Minibinder variants against a Thalassoglobus BON domain protein

The target is a BON domain protein from Thalassoglobus, possibly one domain of the full protein.

Target sequence: MPNAISHETSTSKDLVRRVCRAITELGYPEHSSVKCESDGSTVTLNGKLSSFYLLQIAQAIAMEVPGVRTVVNKIEVCGKSRKSRWY

Starting binder sequence: MSSAEALREILEELVRSGASDEEIEDPIFEVFYEVALEHNQHVSSKVLEKVHKAFREHRDDPDALLEEIVRLAKEIFSSR

The predicted pose of the binder on its target:
Amino acid sequence: MPNAISHETSTSKDLVRRVCRAITELGYPEHSSVKCESDGSTVTLNGKLSSFYLLQIAQAIAMEVPGVRTVVNKIEVCGKSRKSRWY
Amino acid sequence: MSSAEALREILEELVRSGASDEEIEDPIFEVFYEVALEHNQHVSSKVLEKVHKAFREHRDDPDALLEEIVRLAKEIFSSR
């Protein structure tokens, strides 16, 4: 559990914290590996996820956080994939 | 706006070709992602969750699944 909230306030760092919290509150364990950064009202998402659903829902939640105007989605869908699912 | 109609044809092909609902789910989300990018559209988290649930609610009924997914896609692209 996070126990230290240092000098961050209602700034870009607070925006990042709120975006990450909104994503992890969806309850998918893989989302804990998503990294968020902001530059003003643009949030960049990085990480590796196992499905397009997980990528897309994370982006949608980030766009819905107040203060976010643009999301740059750099998350990769890992080819955990797929051949074994097609057999 | 015929974007939803074009999407319907793609979704029909995926649903009919799938071996199981689990195997078509991720390709369908890939299609939603790609079409949303092409149309510069935001897909809401509520719509995405409804599509995700449709695979569980209609898992032995591909016609109902297709109808629900197409209906939800129209909600995304109904910005006339």

All structures and binding changes described here are computational predictions, not experimental observations.

The first variant carries Val43Gln, in a binder loop where the valine only grazes target Gln56 and Ala60. Predicted affinity decreases sharply, and the starting design remains the parent. The variant has no reliable bound position, so its contacts cannot be read. Such light contacts explain little, though a longer, polar side chain may fit poorly between the loop and the target helix.

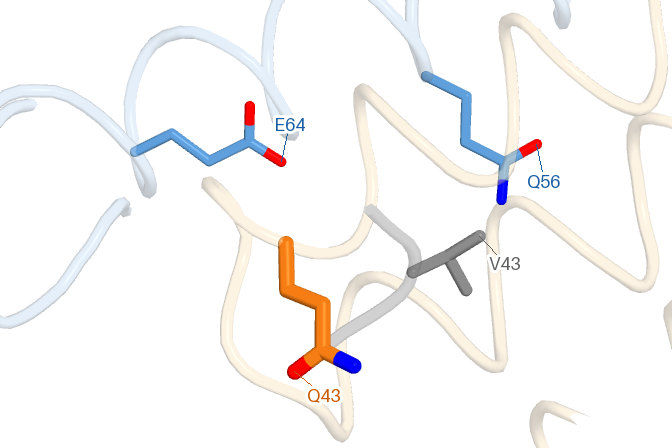
Val43Gln overlaid on the parent's pose near target Gln56 and Glu64, with the old side chain gray, the new one orange and target residues blue. Here and below, any dashes link polar atoms that lie close in one sampled model; some don't hold up in repeat predictions, and the text doesn't count them.

Phe29Met changes a residue in the binder's second helix that rests against target Phe52 and Tyr53. The mutation is computed to be strongly unfavorable, leaving no trustworthy model of the complex. Methionine is still hydrophobic, so the likely loss is the flat, rigid ring that fits against the two target aromatics.

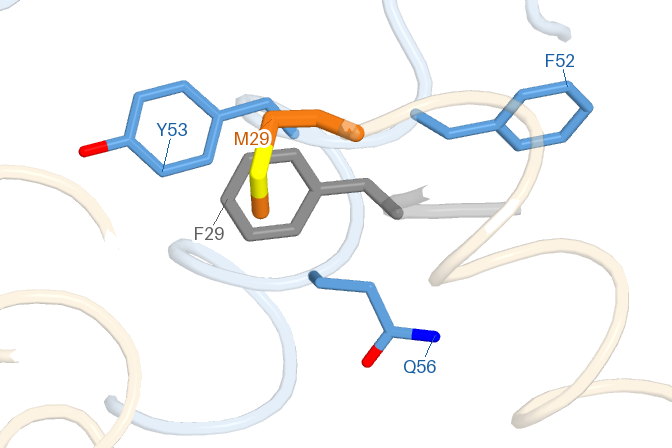
Phe29Met with target Phe52, Tyr53 and Gln56.

Glu30Lys and Phe32Met are made together in the same helix. Binder Glu30 lies against target Phe52, while Phe32 just brushes target Gln56. The predicted effect is neutral, and the parent is kept. Lys30 and Met32 make the same contacts as the residues they replace. Glutamate and lysine can both lay an aliphatic stem on a ring, which may be why the charge reversal is tolerated in this pair.

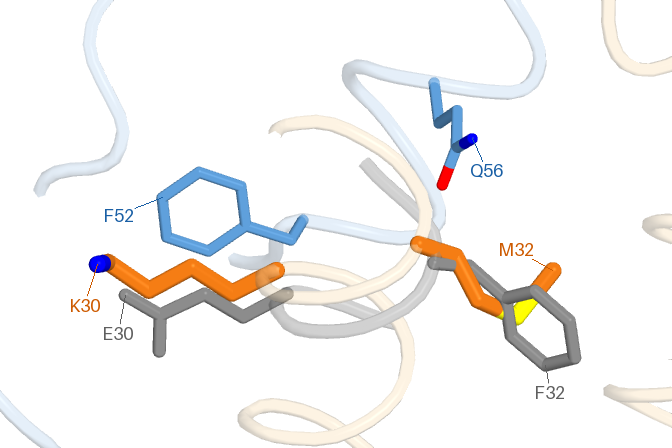
Glu30Lys and Phe32Met with target Phe52 and Gln56.

Phe32Asn puts a small amide in place of the ring that skims target Gln56. It is expected to hurt binding and is not kept. Asn32 does gain a hydrogen bond and closer contact with that glutamine, so the contacts do not account for the result. Since methionine is tolerated here in the preceding pair, hydrophobic bulk may matter, perhaps to support the binder's own fold.

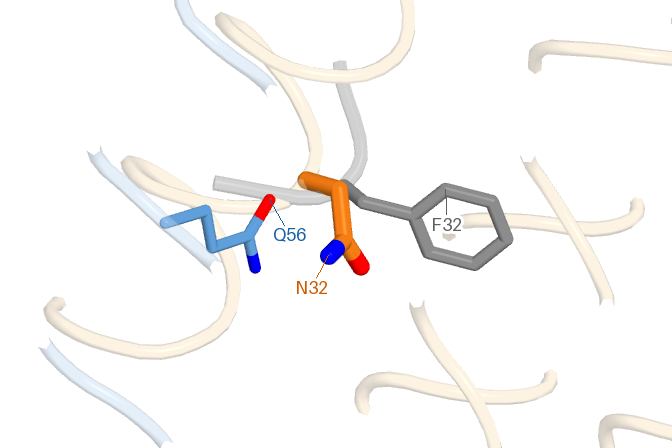
Phe32Asn beside target Gln56.

Leu48Asp alters the binder's third helix, where the leucine sits against target Gln56 and Ile57. The predicted effect is strongly negative, and the binder no longer docks convincingly. Aspartate probably removes a nonpolar contact with target Ile57 and brings a charge to a place where it is costly to shed water.

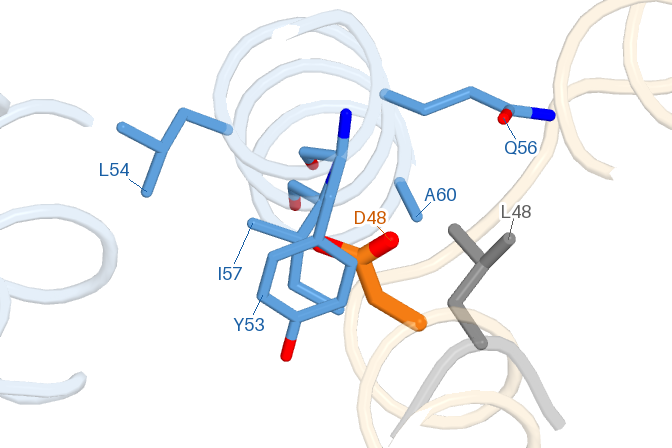
Leu48Asp overlaid on the parent's pose, with target Tyr53, Gln56, Ile57 and Ala60.

Glu23Gln and Glu49Ala each remove a negative charge from the binder. Glu23, in the second helix, lightly touches target Trp86, and Glu49, in the third, lightly touches target Leu26, Tyr53 and Ile57. Together they are predicted to diminish binding greatly, with no dependable arrangement of the two chains. These marginal contacts do not explain so large a change, and neither mutation can be singled out.

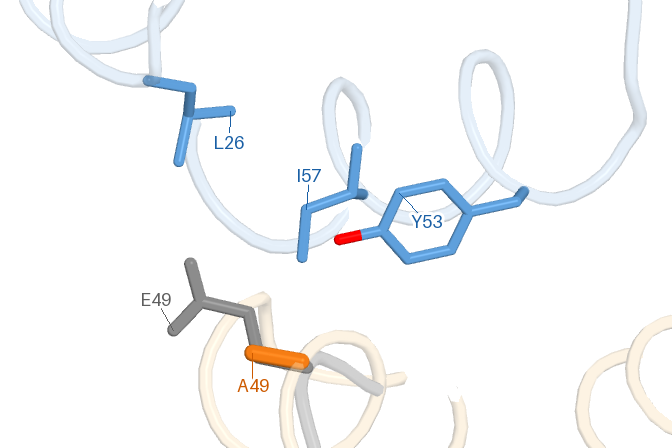
Glu49Ala overlaid on the parent's pose, with target Leu26, Tyr53 and Ile57.

Leu48Thr places a short, branched, partly polar residue where the leucine meets target Gln56 and Ile57. Predicted affinity decreases, so the parent stands. Thr48 keeps target Ile57 but trades Gln56 for Tyr53, and other contacts shift. Binder Phe29 reaches target Gln56 and binder Tyr33 hydrogen bonds to the backbone of target Asn73. Meanwhile Tyr33 leaves target Gln56, binder His42 loses its hydrogen bond to target Glu64, and binder Ser45 leaves target Ile61. Threonine seems to offer too little nonpolar surface to hold the original fit.

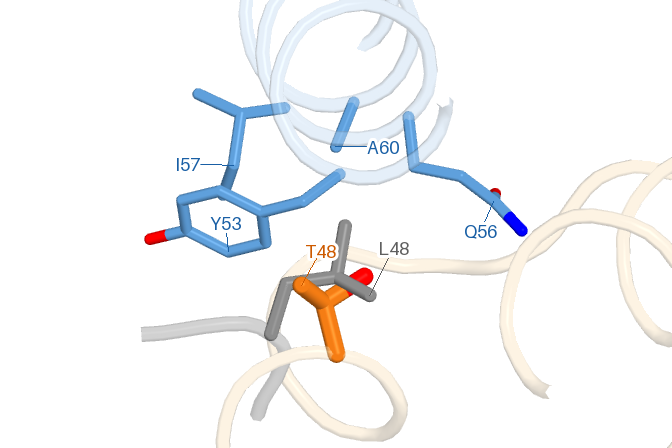
Leu48Thr with target Tyr53, Gln56, Ile57 and Ala60.

The next variant combines Leu14Ile and Ser45Leu. Binder Leu14, in the first helix, has no consistent contact with the target. Binder Ser45, in the third, touches target Ile61 and hydrogen bonds to target Glu64 through both side chain and backbone. The pair is predicted to boost binding and becomes the parent. Ile14 now meets target Trp86, and Leu45 covers target Ile57, Ala60 and Ile61. The backbone of binder Phe29 gains a hydrogen bond to target Gln56, binder Val43 settles against that same residue, and binder His42 reaches target Gln59. Neither position 45 nor His42 still hydrogen bonds to target Glu64. Added hydrophobic contact plausibly outweighs those bonds, although the credit cannot be divided between the two mutations.

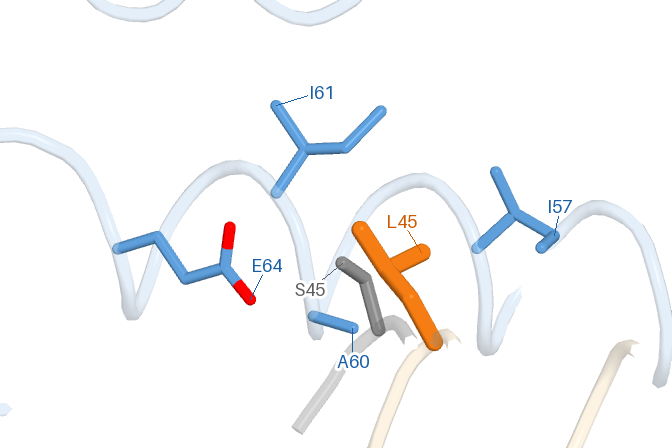
Ser45Leu with target Ile57, Ala60, Ile61 and Glu64.

Glu30Asp shortens a binder side chain that, in this parent, touches target Phe52 and forms a salt bridge with target Arg82. It comes with Leu45Trp, which enlarges the residue lying on target Ile57, Ala60 and Ile61. The combination is computed to be highly unfavorable, and its binding geometry is uncertain. Tryptophan may be too bulky for that patch, or aspartate too short to keep the glutamate's contacts.

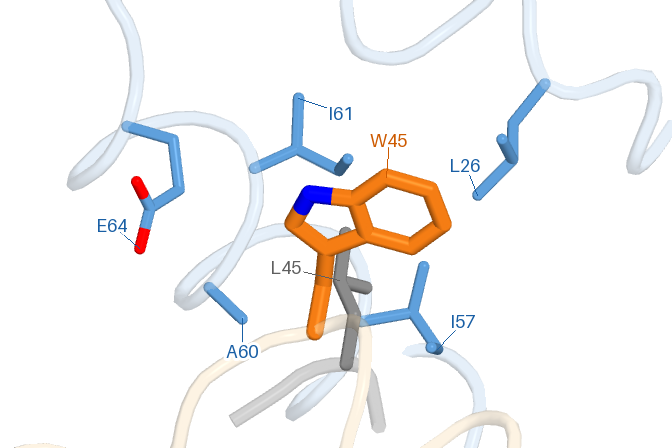
Leu45Trp with target Leu26, Ile57, Ala60, Ile61 and Glu64.

Ile14Leu restores the original residue where the isoleucine touches target Trp86, while Leu48Glu replaces the leucine on target Gln56 and Ile57. Predicted affinity decreases steeply, and no credible complex emerges. A carboxylate beside target Ile57 is the likelier cause, given the result for aspartate alone at binder position 48, but the reversion may also contribute.

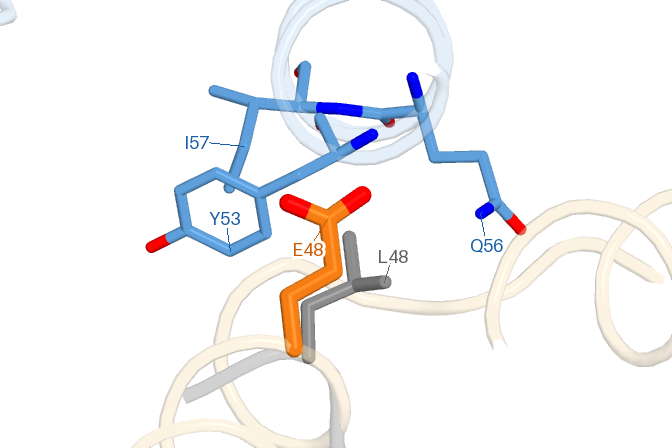
Leu48Glu overlaid on the parent's pose, with target Tyr53, Gln56 and Ile57.

Asp26Phe and Pro27Ile change neighbors in the binder's second helix. Asp26 sits against target Ser51 and Phe52 and hydrogen bonds to the backbone of target Phe52 and Tyr53, while Pro27 grazes target Lys80, Arg85 and Trp86. This variant is expected to hurt binding severely and cannot be placed on the target with confidence. The aspartate appears to cap the start of a target helix, accepting hydrogen bonds from exposed backbone NH groups, which a phenyl ring cannot do. Removing the proline could also reshape the binder's helix.

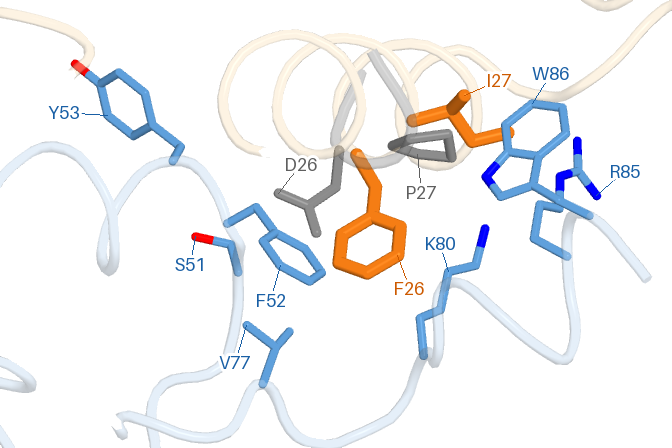
Asp26Phe and Pro27Ile overlaid on the parent's pose, with target Ser51, Phe52, Tyr53, Lys80, Arg85 and Trp86.

His52Lys swaps the residue in the binder's third helix that leans on target Tyr53. The predicted effect is positive, and this variant takes over as the parent. Lys52 touches the same tyrosine and adds no new partner, so the reason is not evident from the contacts. Its flexible chain may lie along the ring more easily, and its positive charge could interact with the aromatic face.

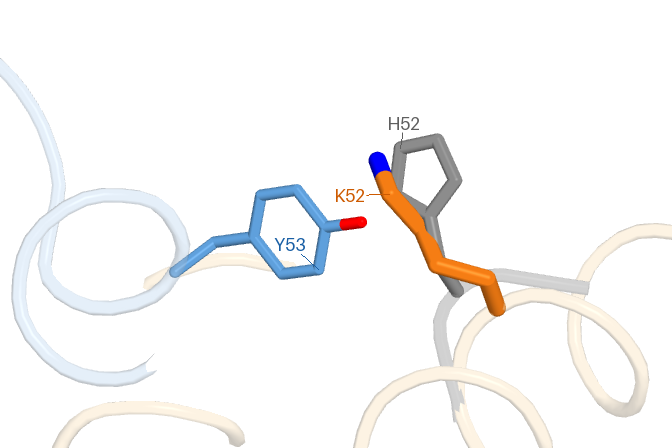
His52Lys beside target Tyr53.

Asp26Ser and Leu48Gln introduce two uncharged polar residues. The binder's aspartate hydrogen bonds to the backbone of target Phe52 and Tyr53, and its leucine contacts target Gln56 and Ile57. The pair is predicted to diminish binding heavily, and the docking becomes unreliable. Serine may be too short to make both hydrogen bonds, while glutamine puts an amide on a largely nonpolar contact. Either could be enough.

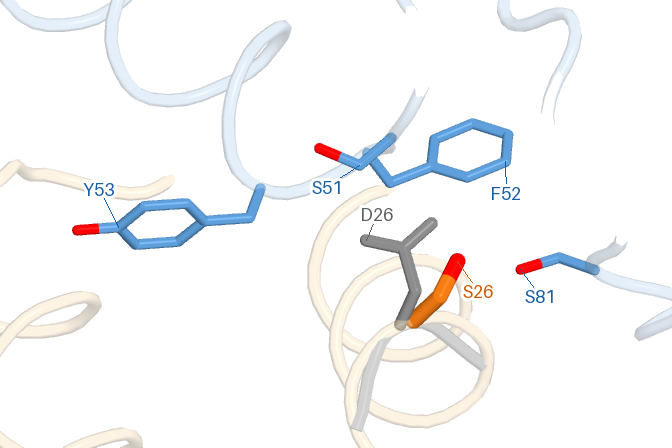
Asp26Ser overlaid on the parent's pose, with target Ser51, Phe52, Tyr53 and Ser81.

Another variant pairs Asp26Ile, at the backbone contact with target Phe52 and Tyr53, with Leu45Phe, on target Ile57, Ala60 and Ile61. The predicted effect is large and negative, with no well-defined bound state. An isoleucine side chain cannot accept hydrogen bonds, and phenylalanine may crowd the space that leucine fills. The two effects cannot be separated.

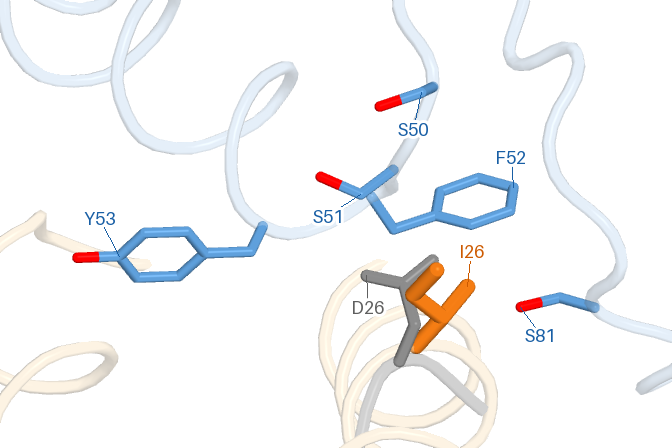
Asp26Ile overlaid on the parent's pose, with target Ser50, Ser51, Phe52, Tyr53 and Ser81.

Ile14Ala trims the binder residue that touches target Trp86 down to a methyl group. The mutation is computed to be unfavorable, and the isoleucine stays. Ala14 makes no lasting contact with the target, and binder Pro27 also loses target Trp86, although binder Glu30 picks up target Ser81. This suggests that isoleucine helps hold the tryptophan against the binder, something neither alanine nor the original leucine is seen to do in the models.

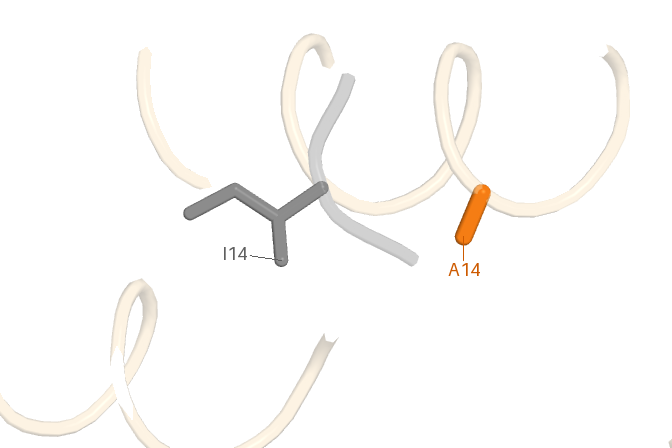
Ile14Ala, with the parent binder overlaid on the variant's pose and no target residue near enough to draw.

Lys52Phe sets an aromatic ring where the binder's lysine meets target Tyr53. Predicted affinity decreases greatly, and no plausible placement is found. Ring stacking evidently is not enough here. Since lysine is favored over histidine, and both over phenylalanine, the position probably suits a flexible side chain with a polar or charged tip.

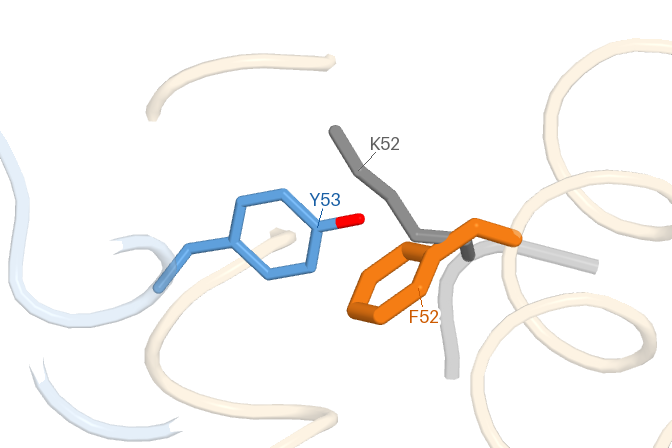
Lys52Phe beside target Tyr53.

Asp26Asn turns the binder carboxylate that bonds to the backbone of target Phe52 and Tyr53 into an amide. It is paired with Leu37Ser, at a second-helix position with no regular target contact. The two are expected to hurt binding badly, and the complex is not modelled with any certainty. Asparagine keeps the size but loses the charge and one accepting oxygen, which could weaken the helix cap. Serine might instead destabilize the binder's own helix.

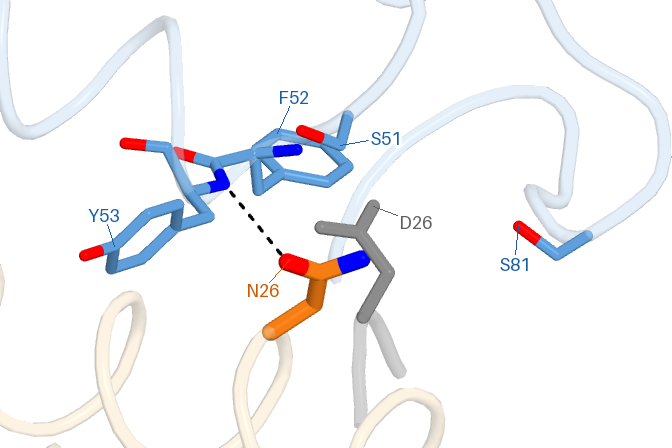
Asp26Asn with target Ser51, Phe52, Tyr53 and Ser81.

The best design overall carries Leu14Ile, Ser45Leu and His52Lys. Its predicted binding is far better than that of the starting design, and its interface is modelled with confidence.

Final binder sequence: MSSAEALREILEEIVRSGASDEEIEDPIFEVFYEVALEHNQHVSLKVLEKVKKAFREHRDDPDALLEEIVRLAKEIFSSR

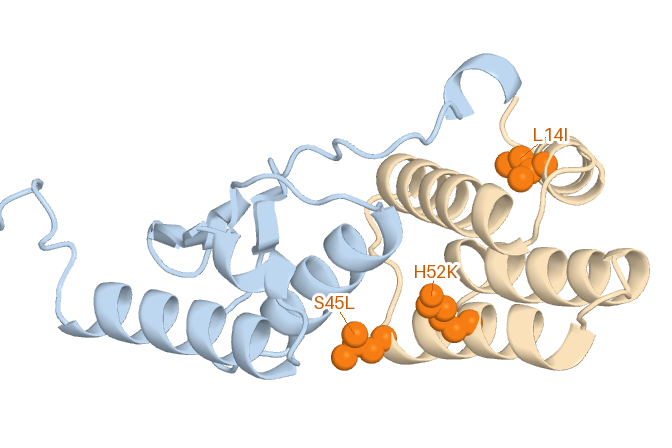
The final complex, with the target pale blue, the binder pale orange and the side chains that differ from the start as orange spheres.

The predictions favor a binder that covers the target helix from Phe52 to Met63 with well-fitted, mostly nonpolar side chains. Binder position 29 prefers an aromatic ring against target Phe52 and Tyr53, and positions 45 and 48 do best with leucine around target Ile57. Isoleucine at binder position 14 extends the interface to target Trp86, and lysine at 52 suits target Tyr53. Aspartate at binder position 26 supplies hydrogen bonds to the target backbone, and every variant replacing it is strongly disfavored, though each carries a second mutation. Binder Tyr33 and His42 also line the target helix, and Glu30 and Glu34 meet target Lys83 in the final model, but none of these is tested alone.

The predictions argue against polar or charged residues at binder position 48, glutamine at 43, methionine at 29, asparagine at 32, alanine at 14 and phenylalanine at 52. Large aromatics at 45 and the joint removal of the charges at 23 and 49 also look risky, on the weaker evidence of paired mutations. An extra hydrogen bond does not ensure better predicted binding on this surface, where a snug hydrophobic fit appears to count for more.